Mutating a minibinder against a DUF4844 protein

The target is a DUF4844 domain-containing protein from Bacteroidota.

Target sequence: MKTISILYFVLFNLSIFSCAQEKTINKDSQKMFTEFTQKDKFNKDESLFYPGLEDKNIQSNLTKEINKLAKTFESIQSSKNPSSDFYLKAIESSLKTIEKYDLDTENRTRVANYIEELMDIVELESSNGLLNNYVYGFDPTKK

Starting minibinder sequence: YKRDGRGGSLSIEELVEVFLEYSRKAKESEENYIKYKKLRKYLLEFAAKSPIRAAIIYKLVKENINPQSEILIKIIEKIIPVEEIKEILKEL

This is the structural model for those sequences.
């Protein structure tokens, strides 16, 4: 998964340098959002030793919430005046909803990784500590 | 340009490095002690998921042990037999 994330990161950076037209960026982003919402989430992944979510109702509800966040990101990106503040408020709201599931640290990390993929699509550079605070209870990258 | 400035999860190696830093600083302030405890809990939950994960944490923490980081080692040893950890580490 980290190798795939690095590849997406490189591809996004190449797209940024070649992107002179808003229409082309939106078209590429729409495809990325579609692929994100269509992929199964929280399934077992033996290459990462991830056991998957045992509770299928929680898995379904988390997938729905993350896909709802993806639709919100897409709407913000398509708006007249997108800003990082709108994305950050959407992340914060989604994490507040997800907190009721009381996920263990591994699954909190998995949620954060899915949200990071959405950040990559819209080129949001930082969650201002929201993801780290959700996963670790504080931001361990800040001194 | 913030390619590496993303918020998100650390690698397990990076997280252990931060844990070791706060384990050394745990007695300097209440804030540092709380951060040490949160990181210890995270690493323990990671280690409890499988013997392989436990062995990884065990190896990384043992390389730079101190009185506070030793607490995590002792908890892991109660969960997984040291002989099983040694077998796994032979293959890593």
């Amino acid at each position: 998964m980290k190798t795939i994330s690095i590849l997406y990161f490189v591809l996004f950076n190449l797209s940024i340098f070649s992107c002179a037209q808003e229409k082309t960026i939106n078209k590429d982003s729409q495809k990325m959002f579609t692929e994100f919402t269509q992929k199964d989430k929280f399934n077992k992944d033996e290459s990462l030793f991830y056991p998957g979510l045992e509770d299928k109702n929680i898995q379904s509800n988390l997938t729905k919430e993350i896909n709802k966040l993806a639709k919100t990101f897409e709407s913000i990106q398509s708006s007249k005046n997108p800003s990082s503040d709108f994305y950050l408020k959407a992340i914060e709201s989604s994490l507040k909803t997800i907190e009721k599931y009381d996920l263990d640290t591994e699954n909190r990390t998995r949620v954060a990784n899915y949200i990071e993929e959405l950040m990559d699509i819209v080129e949001l550079e930082s969650s201002n500590g929201l993801l780290n605070n959700y996963v670790y209870g504080f931001d361990p990258t800040k001194k | 340009y913030k390619r590496d400035g993303r918020g998100g999860s650390l690698s397990i190696e990076e997280l252990v490095e931060v844990f070791l830093e706060y384990s050394r600083k745990a007695k300097e302030s209440e804030e540092n002690y709380i951060k040490y405890k949160k990181l210890r809990k995270y690493l323990l939950e990671f280690a409890a998921k499988s013997p392989i994960r436990a062995a990884i944490i065990y190896k990384l923490v043992k390389e730079n042990i101190n009185p506070q980081s030793e607490i995590l080692i002792k908890i892991i040893e109660k969960i997984i037999p040291v002989e099983e950890i040694k077998e796994i580490l032979k293959e890593l």

Every structure described here is a computed model of the two proteins together, and every binding outcome is a prediction from those models, not a measurement.

The first mutant carries R6E and S9V, both in the binder's N-terminal loop. Arg6 forms a salt bridge with the target's Asp120 and a hydrogen bond to its Leu124 backbone, while Ser9 only grazes target Asn132 and Tyr136. Predicted affinity is essentially unchanged, so the starting sequence remains the working design. The binder shifts position, with Glu6 against target Thr141 and Val9 against target Val135 and Tyr136. The Val9 backbone also hydrogen bonds to target Glu116. New contacts like these may offset the lost salt bridge.

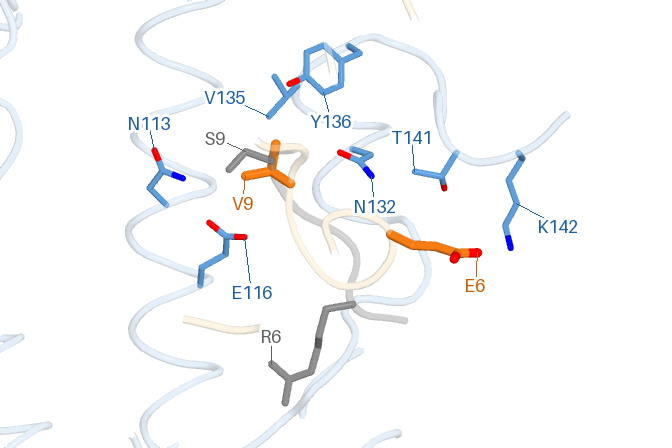
R6E and S9V near target Glu116, Val135, Tyr136 and Thr141, with the old binder overlaid on the new pose, old side chains in gray, new ones in orange and target residues in blue. Here and below, any dashes link polar atoms that lie close in one sampled model; the text goes by what most predictions agree on, which may be fewer bonds.

The next mutant combines K2L, R6D and R53K. Lys2 has no consistent partner, Arg6 pairs with target Asp120, and Arg53, in helix 3, brushes target Leu48 and Glu106. The combination is predicted to impair binding and is dropped. The model cannot place this binder reliably. Aspartate near an acidic patch could be repelled, but glutamate was tolerated there alongside S9V, so charge alone is an incomplete explanation.

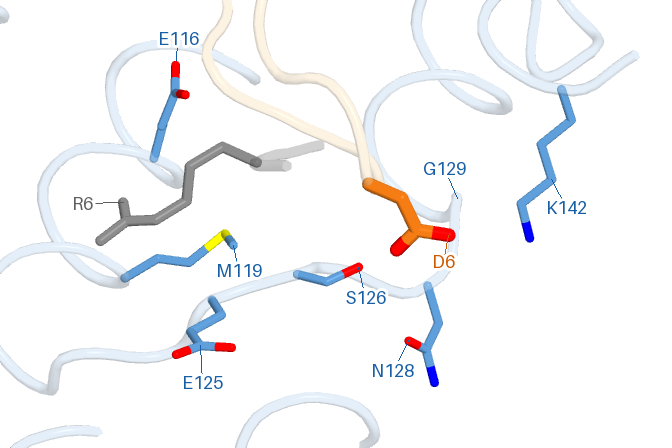
R6D overlaid on the earlier design's pose, near target Glu116, Met119 and Glu125.

S9V is then paired with Y42N. Ser9 makes only glancing contact, and Tyr42, in helix 2, rests against the target's Thr105 and Tyr136. The modelled interface improves, and both mutations enter the working design. Asn42 keeps both neighbors while adding hydrogen bonds to target Thr105 and the Tyr136 backbone. The Val9 backbone bonds to target Glu116, and binder Leu10, Glu45 and Phe46 gain packing contacts. A smaller, polar residue at 42 plausibly lets the helix fit more closely, although neither mutation is tested alone.

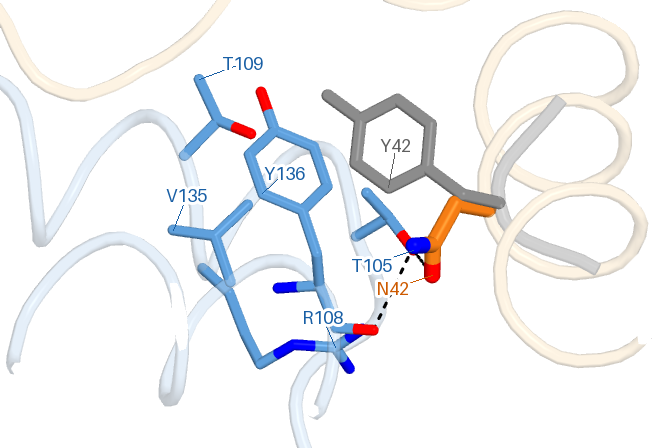
Y42N beside target Thr105, Arg108 and Tyr136.

V9L and K38R come next. Val9 bonds through its backbone to target Glu116, while Lys38, in helix 2, hydrogen bonds to the target's Gly137 backbone and lies against Gly137 and Phe138. Computed binding stays about level, and neither mutation is kept. Leu9 reaches target Ala112, Glu116, Val135 and Tyr136, and its backbone bond moves to target Asn132. Arg38 retains the packing but loses the hydrogen bond, so gains and losses may cancel.

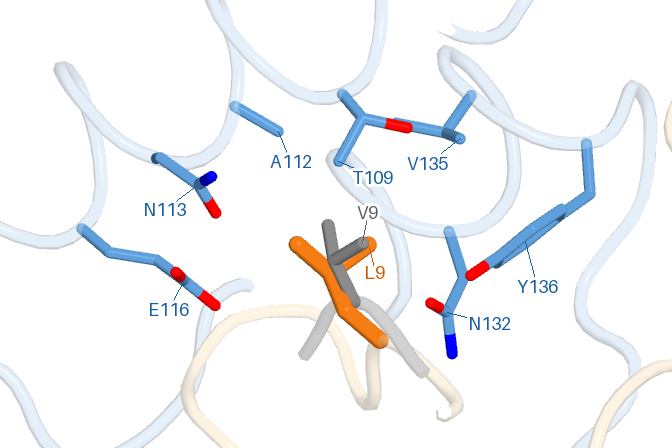
V9L among target Ala112, Glu116, Asn132, Val135 and Tyr136.

Another mutant brings together V9I, N32D and F46H. Val9 has its bond to target Glu116, Asn32 makes no lasting contact, and Phe46, in helix 2, covers target Thr105 and Glu106. Predicted affinity decreases, leaving the working design as it was. Ile9 touches target Ala112, Leu131 and Val135 but lacks the backbone bond, and His46 retains only target Thr105. Binder Lys49 and Arg53 also lose contacts with target Pro51 and Leu48, respectively. Looser contact in that region may outweigh the extra packing in the loop.

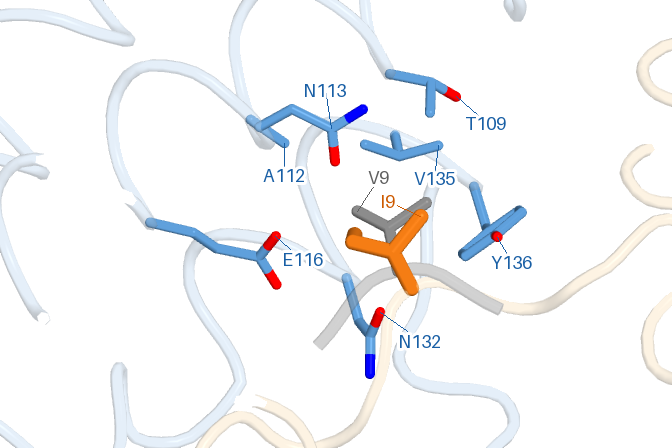
V9I with target Ala112, Glu116 and Val135 nearby.

K2R, G5H and F46T are tried together. Lys2 has no regular target contact, Gly5 skims target Met119 and Ser127, and Phe46 sits on target Thr105 and Glu106. This set is computed to be strongly unfavorable and is discarded. No dependable binding arrangement emerges, so contacts cannot explain the result. Replacing a flexible loop glycine or putting a small polar residue at 46 could each contribute.

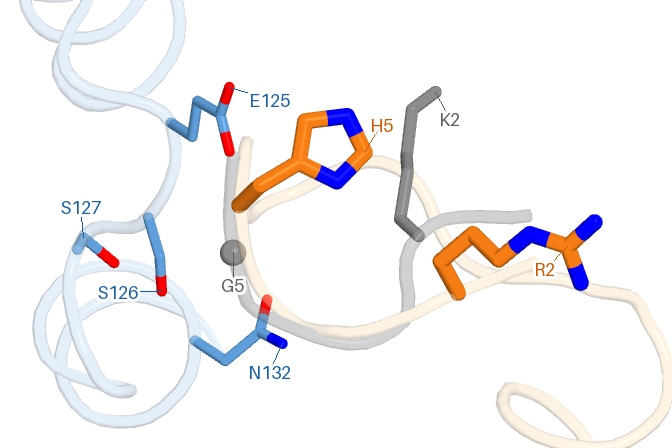
G5H and K2R near target Glu125, Ser126, Ser127 and Asn132.

E45T and K49L change neighboring turns of helix 2. Glu45 hydrogen bonds to both the side chain and backbone of target Thr105 and touches target Asp104. Lys49 forms a salt bridge with that aspartate and leans on target Pro51. The modelled interface deteriorates sharply, and the pair is not carried forward. Thr45 still touches target Thr105, and Leu49 meets target Pro51 and Glu106, but the hydrogen bonds and salt bridge are gone. Binder Asn42 also loses its bond to the target's Tyr136 backbone. This polar patch appears to need matching polar groups, for which simple packing is a poor substitute.

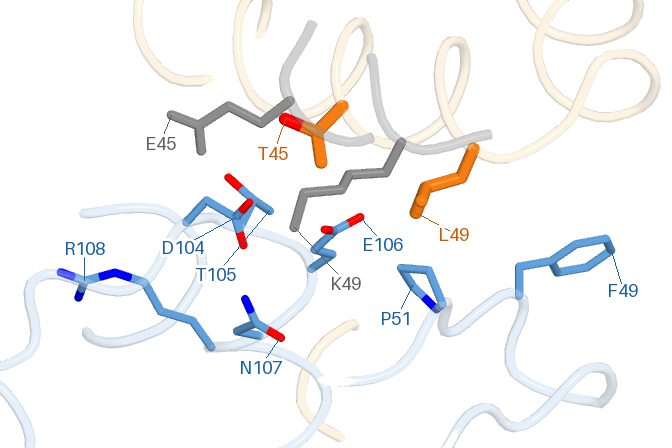
E45T and K49L facing target Pro51, Asp104, Thr105 and Glu106.

The following mutant has G7F and E45Q. Gly7 lightly touches target Glu116, and Glu45 supplies the hydrogen bonds to target Thr105. Predicted affinity decreases steeply, so both original residues stay. The model finds no convincing placement for the mutant. A bulky ring may restrict the loop, and glutamine removes a charge while keeping roughly the same shape, but the two effects cannot be separated.

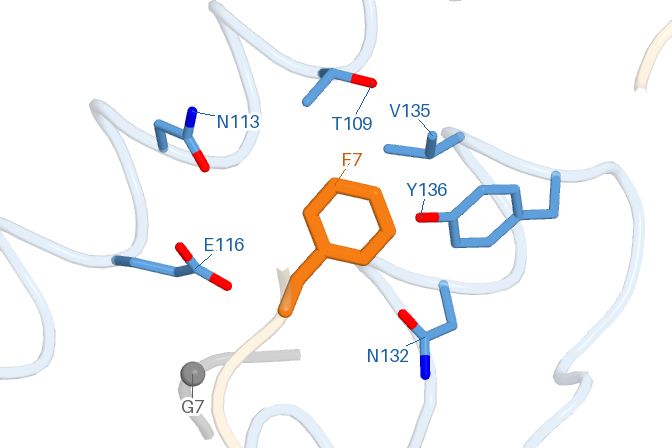
G7F superimposed on the earlier design's pose, near target Asn113, Glu116 and Asn132.

G7L and V9L put two leucines in the loop, where Gly7 grazes target Glu116 and the Val9 backbone bonds to it. They are predicted to impair binding severely and are set aside. The binder's position is again uncertain. Since V9L was tolerated alongside K38R, suspicion falls on G7L. Glycine can adopt backbone angles that other residues resist, and a need for that freedom would fit both replacements at position 7.

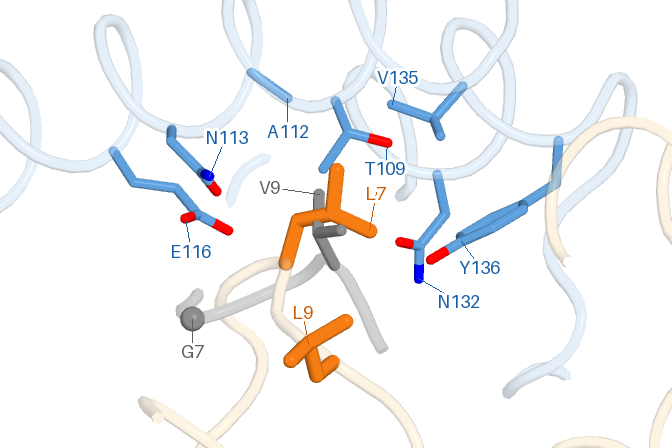
G7L and V9L placed on the earlier design's pose, beside target Glu116, Val135 and Tyr136.

V18L is next combined with R53K. Val18, in helix 1, just reaches target Pro140. Arg53 now forms a salt bridge with the target's Glu106, lies against its Phe49 and hydrogen bonds to its Leu48 backbone. The pair is computed to be favorable and joins the working design. Leu18 makes fuller contact with target Pro140, which binder Leu10 gives up, and Lys53 keeps the salt bridge and packing without the hydrogen bond. Leucine's longer reach may help, though its share is not isolated.

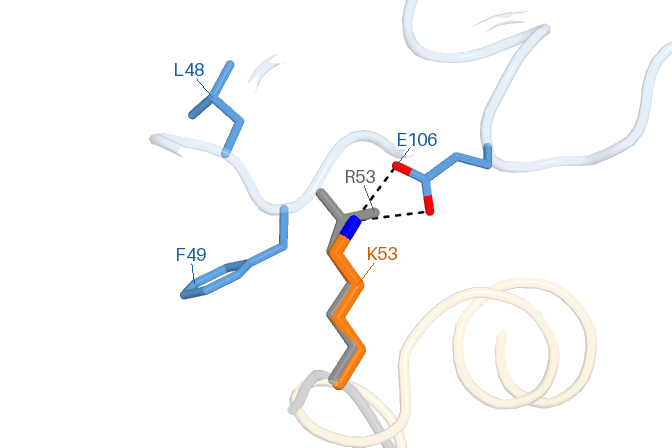
R53K alongside target Leu48, Phe49 and Glu106.

K35Y and K53M replace two lysines. Lys35, in helix 2, rests on target Phe138, and Lys53 engages target Phe49 and Glu106. A large decrease in predicted affinity follows, and the lysines are retained. The modelled complex is too uncertain to yield contacts. Lysine offers both a greasy stem for an aromatic ring and a charged tip. Methionine cannot reproduce the salt bridge, and tyrosine may fit poorly at 35.

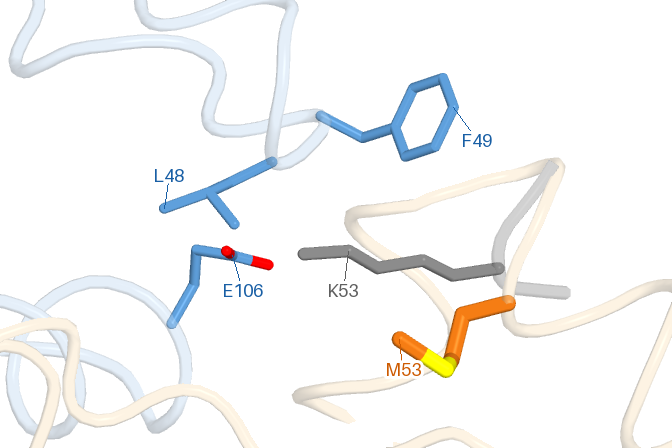
K53M overlaid on the earlier design's pose, with target Leu48, Phe49 and Glu106.

N42I and K53H make up the next mutant. Asn42 hydrogen bonds to target Thr105 and contacts target Tyr136, while Lys53 spans target Phe49 and Glu106. The modelled interface deteriorates, and the working design stands. In a shifted pose, Ile42 preserves the packing without the hydrogen bond, and His53 has no stable partner. Binder Lys49 picks up a salt bridge to target Glu106, apparently too little to make up for those losses.

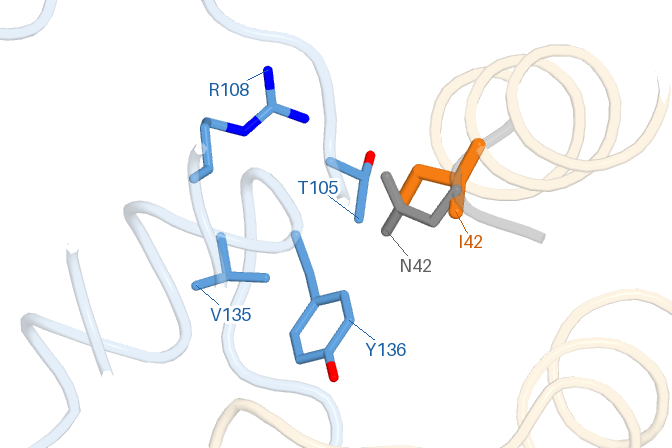
N42I next to target Thr105, Arg108 and Tyr136.

K38Q and F46A both alter helix 2. Lys38 contacts target Gly137 and Phe138, bonding to the glycine's backbone, and Phe46 lies over target Thr105 and Glu106. These mutations are computed to be highly unfavorable and are left behind. With no trustworthy pose, the cause is unclear. Glutamine is shorter than lysine and uncharged, while alanine removes most of the packing surface at 46.

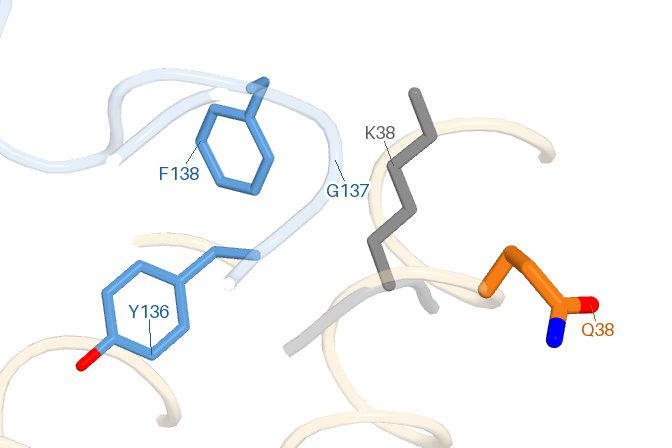
K38Q superimposed on the earlier design's pose, near target Tyr136, Gly137 and Phe138.

E21R is tested with K38R. Glu21, in helix 1, has no persistent target contact, whereas Lys38 meets target Gly137 and Phe138. The mutations are predicted to impair binding and are not adopted. Arg38 keeps the backbone hydrogen bond and the contact with target Phe138, losing only the packing on the glycine, and binder Arg6 gains contacts with target Ser126 and Ser127. These modest differences do not readily explain the outcome.

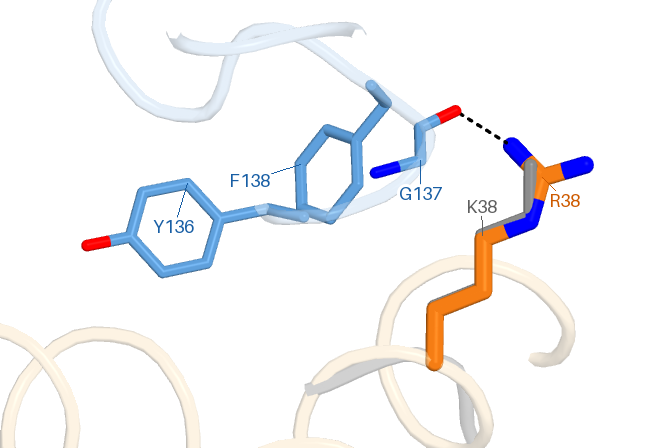
K38R beside target Tyr136, Gly137 and Phe138.

R3K and D4E preserve charge near the binder's N terminus. Arg3 brushes target Glu116, Glu125 and Ser126, and Asp4 brushes target Ser126, Asn132 and Thr141. Predicted affinity holds roughly steady, and the working design is unchanged. Lys3 only skims target Glu125, and Glu4 has no consistent partner. Such loosely engaged positions probably have little to gain or lose from similar residues.

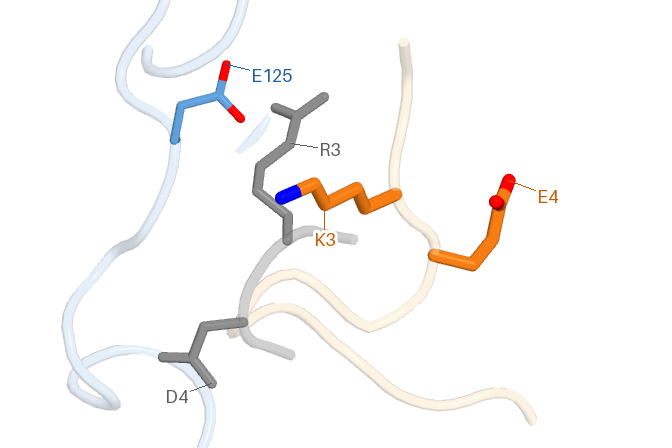
R3K and D4E near target Glu125, with the old binder overlaid on the new pose.

G8K, L18A and F46V span the loop and two helices. The Gly8 backbone bonds to target Glu116, Leu18 touches target Pro140, and Phe46 covers target Thr105 and Glu106. Predicted affinity increases, making this the working design. Lys8 lies against target Glu116, Ala18 scarcely reaches target Pro140, and Val46 keeps target Thr105. Meanwhile, binder Val9 gains packing on target Leu131 and Tyr136, and binder Leu10 returns to the proline. A better seated loop, with a positive charge near an acidic residue, is a plausible reason, but no single mutation can take the credit. Large side chains at 18 and 46 are evidently dispensable in this combination.

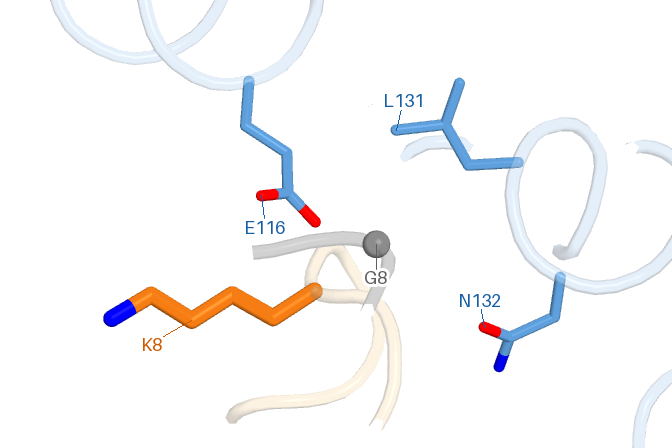
G8K with target Glu116, Leu131 and Asn132.

V9M and Y22T follow. Val9 nestles against target Leu131, Val135 and Tyr136 with its backbone bonded to target Glu116, and Tyr22, in helix 1, rests on target Phe138. The modelled interface deteriorates greatly, so neither is kept. Met9 preserves valine's contacts and adds packing on target Ala112 and Glu116, but binder Lys8 loses that glutamate and Thr22 no longer holds the target. Losing the contact between aromatic rings is a likely cost, and crowding by methionine may add to it.

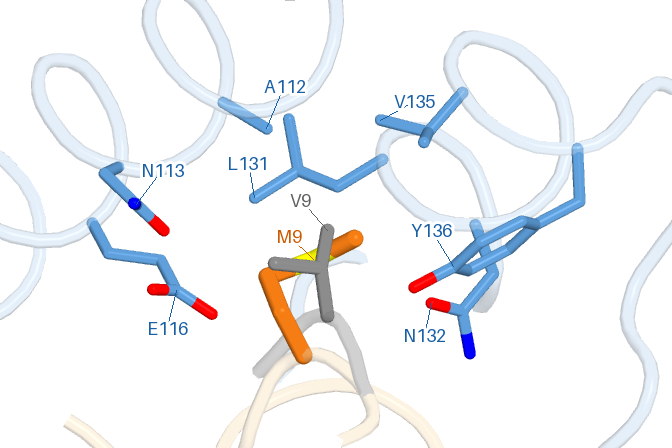
V9M among target Ala112, Glu116, Leu131, Val135 and Tyr136.

The best design in the series is therefore the mutant that added G8K, L18A and F46V. Relative to the start it carries G8K, S9V, V18A, Y42N, F46V and R53K. Its predicted binding is far better, and its interface is modelled with confidence.

Final sequence: YKRDGRGKVLSIEELVEAFLEYSRKAKESEENYIKYKKLRKNLLEVAAKSPIKAAIIYKLVKENINPQSEILIKIIEKIIPVEEIKEILKEL

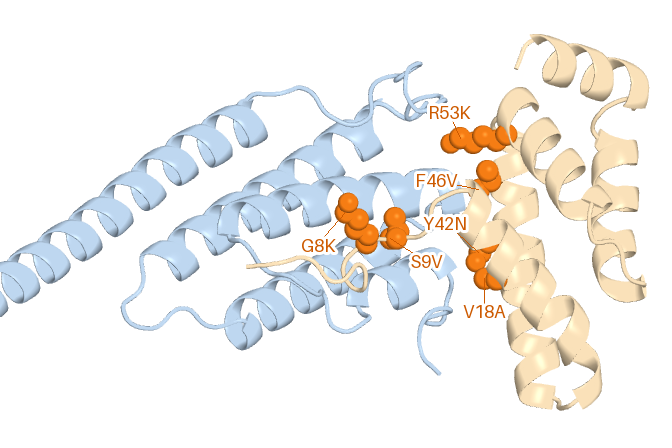
The whole final complex, with the target in pale blue, the binder in pale orange and side chains that differ from the start as orange spheres.

Against this target, the predictions favor well matched polar groups along helix 2 and into helix 3. Binder Asn42 hydrogen bonds to target Thr105 and the Tyr136 backbone, while binder Glu45 bonds to the same threonine and pairs with target Arg108. Binder Lys49 and Lys53 form salt bridges with target Asp104 and Glu106 while resting on target Pro51 and Phe49. Valine suffices at binder position 46, whereas histidine, threonine and alanine appear only in combinations computed to be unfavorable.

The models also favor covering the target's nonpolar surfaces. Binder Tyr22, Lys35, Lys38 and Leu39 surround target Phe138 with an aromatic ring and hydrocarbon chains, and binder Val9, Leu10 and Leu15 gather on target Tyr136. In the binder's loop, the preferred combination is glycine at 5 and 7, lysine at 8 and valine at 9. The predictions argue against bulky replacements for those glycines, against giving up the ring at 22, and against removing the charges at 35, 38, 45, 49 and 53, with the caution that each of these changes was tested only alongside others.